Sequence changes in a minibinder directed at a Paenibacillus DUF2642 protein

The target was a DUF2642 domain-containing protein from Paenibacillus, possibly a single domain of it, with the sequence: MNSNQMFNYNVNQPFPHPPTSHHVVVHPVDPYVVETLKSMIGKYVVLETTRGRIDGCVVDSKPDHVILDVYGKKFFVRISEIVWIMPN

The starting design was a helical minibinder of 90 residues: ENIFSIQILFLKSQEYRLRVYRRELKRRKKKSKYLERGIDRLIRKIRRLIKEMKKVKDEKEAKRLLEEFMRLARQIHRLFRALRRFLESN

Computed backbone of the complex, before any changes:
């Protein structure tokens, strides 16, 4: 199930619960993907996005996008377009 | 530490999101058996893949599991798009 207590969904530490002030969330923020990417700050990742794959060092993760450093340039990738994450 | 630790965390995150959508579909007046079955099927695939990743033995199996991970992630992404469309129209 889990291999990291930070994201231990079923056992020790539940994920933070996002606010539920709205009756319908059509495009919910994925706080768990955001937290996963925050745990990777300073590390290299490969992301598959709807527009292709991108390799880079994670600079920051915001609720709606992640910022990667790719050869000194910052790339902004929308969280909703991320298909999968892989360490490099 | 398992070589798939990040992928496992990602999959657990996706299972949580699928369960949130499952509850939302249950609350709606208009139902979709197709989407409900799709969620249930992908949750089963997620759980199976996590179990296999925790037991990975060699590089050949690891390569196969990584390919399966990428395919499953794409299936999950497509289902999320279908879910968002359904909930926006209902």
């Amino acid at each position: 199930m889990n291999s990291n207590q930070m994201f231990n969904y079923n056992v020790n530490q539940p994920f933070p619960h996002p606010p539920t002030s709205h009756h319908v969330v059509v495009h919910p923020v994925d706080p768990y993907v955001v937290e996963t990417l925050k745990s990777m700050i300073g590390k290299y990742v490969v992301l598959e996005t709807t527009r292709g794959r991108i390799d880079g060092c994670v600079v920051d993760s915001k609720p709606d996008h992640v910022i990667l450093d790719v050869y000194g340039k910052k790339f902004f990738v929308r969280i909703s377009e991320i298909v999968w994450i892989m360490p490099n | 530490e398992n070589i798939f630790s990040i992928q496992i965390l990602f999959l657990k995150s996706q299972e949580y999101r699928l369960r949130v959508y499952r509850r939302e579909l249950k609350r709606r007046k208009k139902k979709s058996k197709y989407l409900e079955r799709g969620i249930d099927r992908l949750i089963r695939k997620i759980r199976r893949l996590i179990k296999e990743m925790k037991k990975v033995k060699d590089e050949k199996e690891a390569k196969r599991l990584l390919e399966e991970f990428m395919r499953l992630a794409r299936q999950i992404h497509r289902l999320f798009r279908a879910l968002r469309r359904f909930l926006e129209s209902n």

The site on the target comprised a loop from His23 to Asp30, helical residues including Pro31, Tyr32, Val33, Thr36 and Met40, and a strand from Val83 to Pro87, with Thr50, Ile79, Ser80 and Ile82 also contributing. All structures and binding effects described here were predicted from computer models, and none was measured. Mutations were made in the binder, each trial building on the running best, which was initially the starting design.

In the first trial, the L9M/F10Y variant was compared with the running best, and its predicted binding was worse. Both mutations lay in helix 1, one making a side chain more flexible and the other adding a ring hydroxyl. Neither this variant nor the starting design could be placed reliably on the target, so contacts offered no explanation.

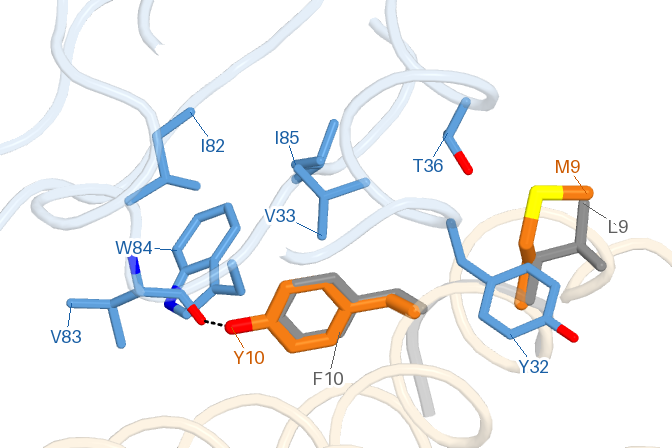
L9M and F10Y near target Tyr32, Val33, Thr36 and Ile82 to Ile85, with old side chains in gray, new ones in orange and target residues in blue. Each close-up shows one of several predicted models, with close polar atoms joined by dashes; the text goes by what most predictions agree on, which may be fewer bonds.

The pair Q7S and E24K weakened the modelled interaction. These mutations shortened one polar side chain of helix 1 and reversed the charge of another. The binding position remained uncertain, and the loss could not be assigned to either.

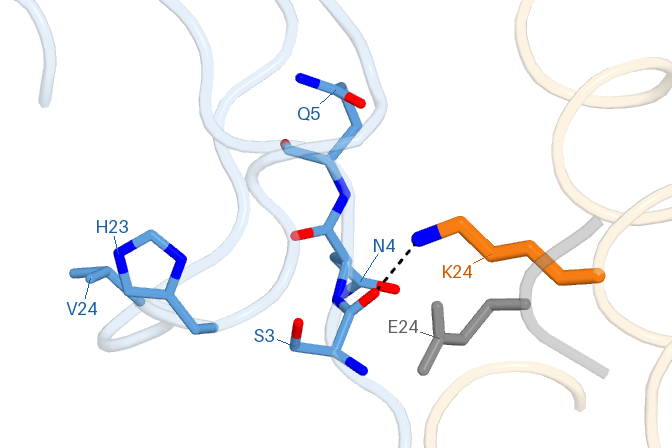
E24K near target Ser3, Asn4, Gln5, His23 and Val24.

R27E was predicted to leave the binder about as good as the running best. This charge reversal in helix 1 again gave no dependable model of the complex.

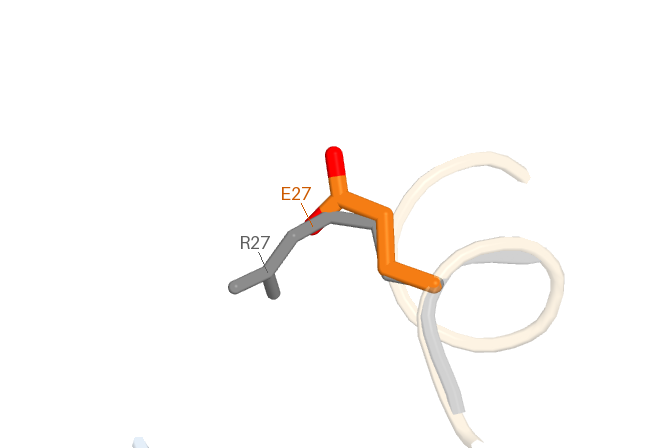
R27E, with the old binder overlaid on the new pose and no target residue near enough to draw.

Following F10Y and L66V, the binder was expected to bind more weakly. Position 66, in helix 3, received a shorter, β-branched side chain, and the placement stayed unresolved. Both variants containing Tyr10 had now lost ground, which cast suspicion on the hydroxyl, although it was never tested alone.

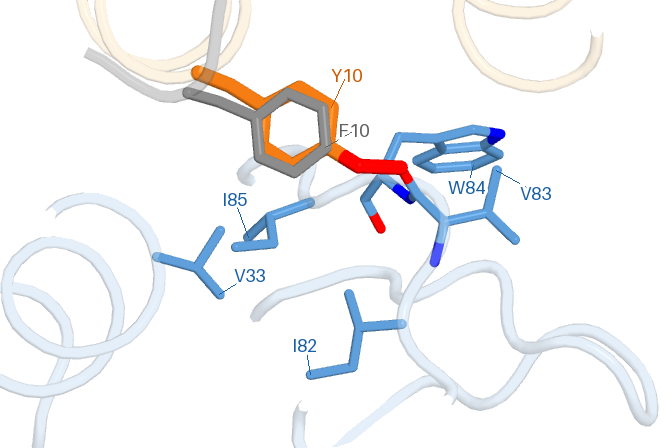
F10Y near target Val33 and Ile82 to Ile85.

The computed effect of I6V with R84E was neutral. Contacts could now be described: binder Val6, in helix 1, rested against target Thr36 and Pro87, while Glu84, in helix 3, had no consistent partner. With no gain from any of these variants, the starting design remained the running best.

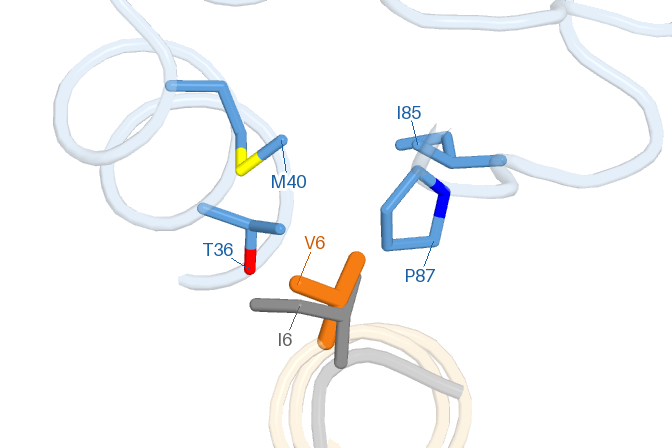
I6V near target Thr36, Met40, Ile85 and Pro87.

The F69Y variant was assessed next, and its predicted binding was far better. Whereas the Phe69 design had no reliable placement, Tyr69 in helix 3 lay against target Trp84 and formed a hydrogen bond to the backbone of Ile85. The added hydroxyl was the only difference. It probably helped to fix the binder in place by satisfying a polar group on the strand, while the ring supplied nonpolar contact. F69Y was carried forward.

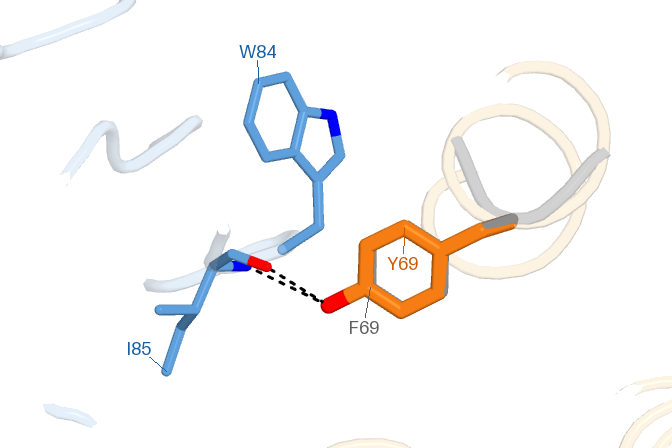
F69Y near target Trp84 and Ile85, with the old binder overlaid on the new pose.

Together, K12V and R23D left the predicted interaction essentially as it was. The binder shifted, and position 12 in helix 1 exchanged target Tyr32 for target Tyr9, while the previously unengaged position 23 grazed His17. Binder Ser13 and Tyr16 lost contact with target Val33 and Pro31, respectively, but binder Arg74 gained a salt bridge to Glu48. These changes may have offset one another, and the pair was not kept.

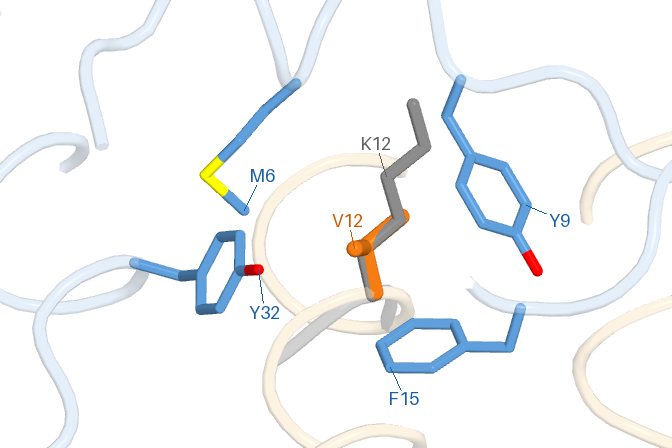
K12V near target Met6, Tyr9, Phe15 and Tyr32, with the old binder overlaid on the new pose.

Against the running best, L66M was predicted to make little difference. Leucine and methionine both met target Met86, suggesting that either nonpolar side chain could serve this contact. Leu66 stayed.

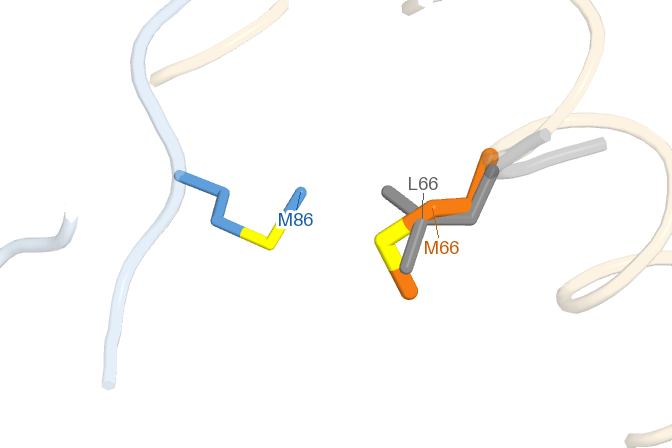
L66M beside target Met86.

After I6L and M70K, the binder was expected to bind more strongly. Binder Ile6 had touched only target Met40, whereas Leu6 also reached Thr36, Ile85, Met86 and Pro87. Leucine branches farther from the backbone, which may have suited this largely nonpolar patch between the target's helix and strand. In helix 3, Lys70 kept the contact that methionine had made with target Trp84, presumably through its aliphatic stem, but gave up Met86. Binder Tyr69 also gained side-chain packing with Ile85. Leu6 was the more obvious source of the gain, but neither mutation was isolated, and both were carried forward.

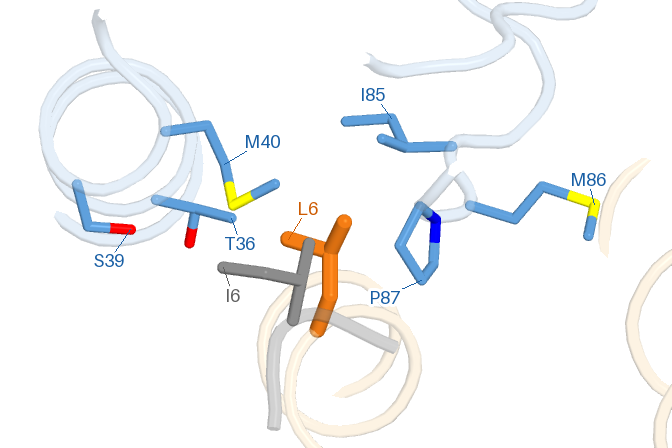
I6L near target Thr36, Ser39, Met40, Ile85, Met86 and Pro87.

K12L with E88L was neutral for predicted binding. Position 12 lost target Tyr32, and Leu88, late in helix 3, only brushed Val26 where glutamate had been unengaged. As the binder moved, its Leu87 reached target Val25, but Phe10 lost Ile82 and Tyr69 lost its packing with Ile85. The extra hydrophobicity brought no net benefit and was not retained.

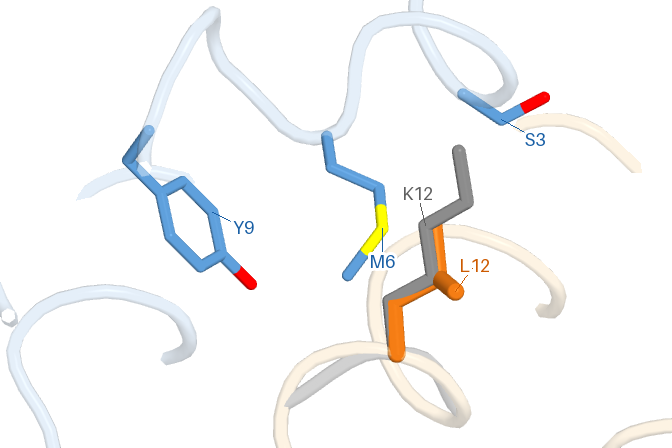
K12L near target Ser3, Met6 and Tyr9, with the old binder overlaid on the new pose.

The Y21F/A73S variant was judged equivalent to the running best in computed binding. Neither ring at position 21 in helix 1 held a lasting contact. Despite a shift of the binder, Ser73 in helix 3 sat against target Val83 and Trp84 as alanine had, so a small polar side chain appeared tolerable. The running best was unchanged.

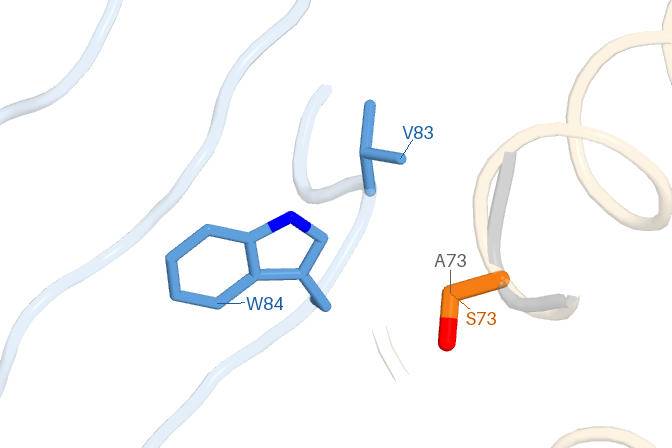
A73S near target Val83 and Trp84, with the old binder overlaid on the new pose.

The combination of K70E and A73V greatly weakened the predicted interaction. Binder Lys70 had contacted target Trp84, and Ala73 both Val83 and Trp84, but the variant could no longer be positioned with any certainty. Valine may have been too bulky where helix 3 approached the strand, and glutamate may have covered the tryptophan less well than lysine or methionine. The two effects could not be separated, and the pair was discarded.

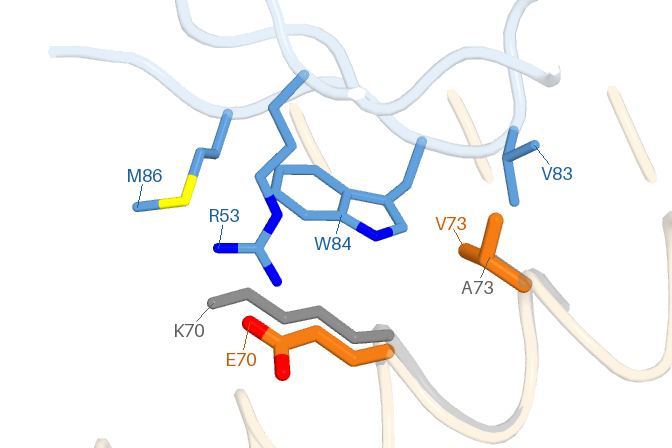
K70E and A73V near target Arg53, Val83, Trp84 and Met86, with the variant overlaid on the earlier design's pose.

R84E and N90D were predicted to leave the binder neither better nor poorer, and were not adopted. Neither position 84 nor the terminal loop position 90 engaged the target consistently, before or after, which probably explained the indifference to added negative charge.

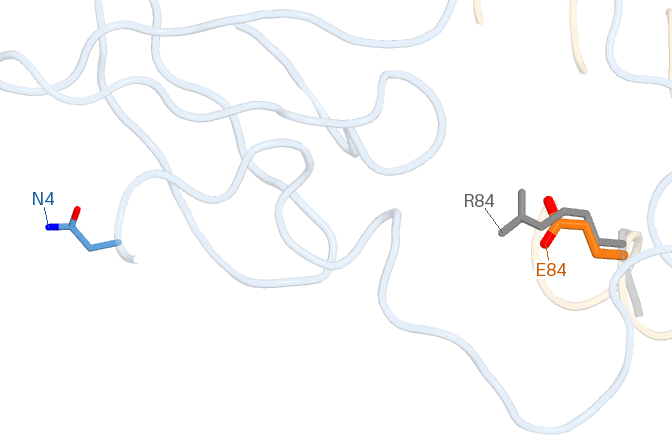
R84E near target Asn4.

Following E24Q, the binder was expected to bind about as strongly as before. Unlike the glutamate, Gln24 touched target Val26 and hydrogen-bonded to its backbone. Binder Tyr21 and Arg28 also reached target Pro28 and His23, respectively, and binder Arg74 formed a salt bridge with Glu48. The contacts did not explain why these additions brought no gain, and Glu24 stayed.

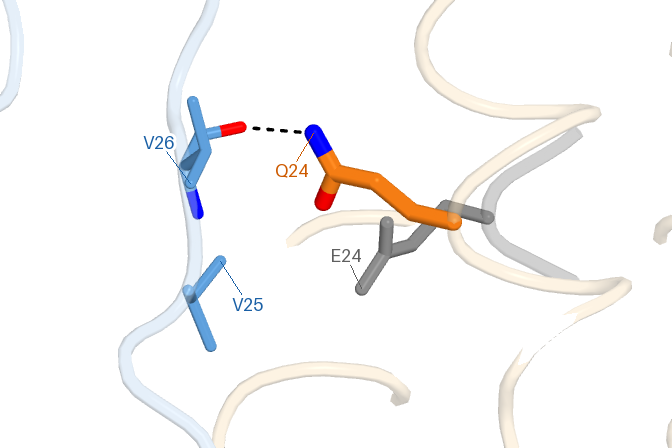
E24Q near target Val25 and Val26.

The modelled effect of L6F with S13K was strongly unfavorable. Binder Phe6 kept most of leucine's partners but lost target Met86. Binder Ser13 had hydrogen-bonded to target Asp30 and touched Tyr32 and Val33; lysine kept only Tyr32 and formed a salt bridge with Glu35. The binder shifted, drawing its Gln7 away from Met86 and its Phe10 from Ile82 and Val83. One or both larger side chains may have pushed helix 1 out of position, and the new salt bridges, including one from binder Arg74 to Glu48, did not compensate. The pair was rejected.

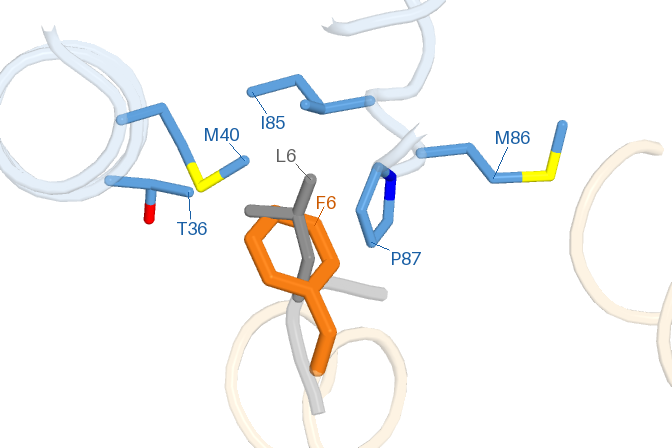
L6F near target Thr36, Met40, Ile85, Met86 and Pro87.

The A73G/E88S variant was compared with the running best, and its predicted binding was better. Gly73 lost alanine's contact with target Trp84 and only skimmed Val83, while Ser88 made slight contact with His23 where glutamate had had no regular partner. Elsewhere, binder Tyr16, Arg17 and Leu87 gained target Pro28, Ser80 and Val25, respectively, although Phe10 lost Val33. Glycine usually destabilizes a helix, but removing the methyl group may have let the binder settle more closely, consistent with the tolerance of serine and the poor result of the valine-containing pair. Ser88 could also have contributed, and both mutations were kept.

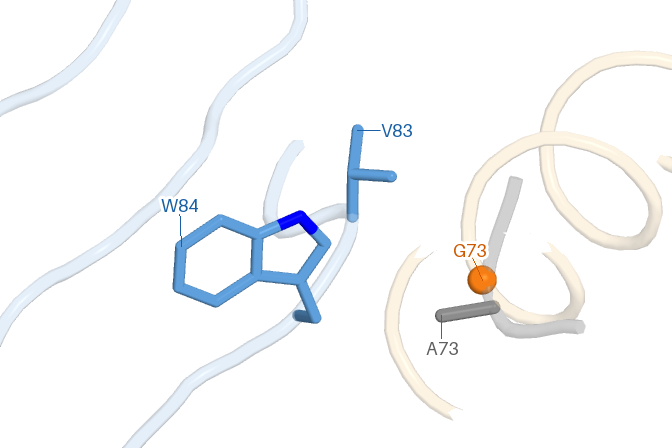
A73G near target Val83 and Trp84.

This variant was the best overall. It carried I6L, F69Y, M70K, A73G and E88S, had a confidently modelled interface, and was predicted to bind far better than the starting design.

Its sequence was: ENIFSLQILFLKSQEYRLRVYRRELKRRKKKSKYLERGIDRLIRKIRRLIKEMKKVKDEKEAKRLLEEYKRLGRQIHRLFRALRRFLSSN

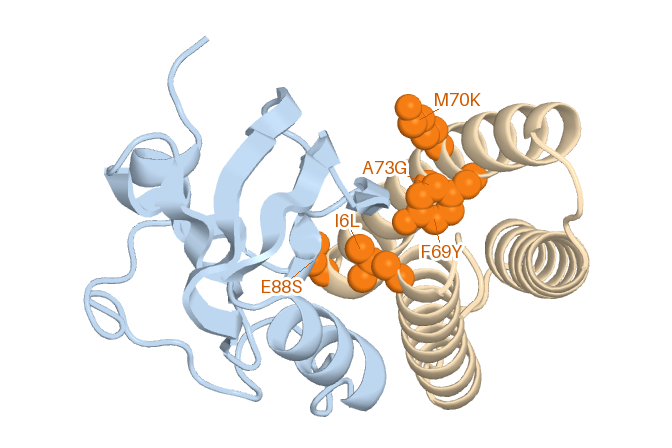
The final complex, with the target in pale blue, the binder in pale orange and side chains that differ from the start as orange spheres.

Taken together, the predictions favored a binder that covered the target's Val83 to Pro87 strand and neighboring helix with two helices of its own. The clearest preference was for tyrosine at binder position 69, pairing a ring against target Trp84 with a hydrogen bond to the Ile85 backbone. Around it, the best model placed leucine or a similar nonpolar residue at 66 against Met86, a long side chain at 70 against Trp84, and minimal bulk at 73. In helix 1, it had leucine at 6 between target Thr36, Met40 and the strand, phenylalanine at 10 along Ile82 to Ile85, a small hydrogen-bonding residue at 13 for Asp30, and Tyr16 over Pro28 to Tyr32.

The predictions argued against enlarging binder positions 6 and 13 together, against combining Glu70 with Val73 and, less certainly, against tyrosine at 10. Added charge near the binder's C terminus and further peripheral contacts did not in themselves improve computed binding. The models favored preserving the close, largely nonpolar fit along the strand and its anchoring backbone hydrogen bond.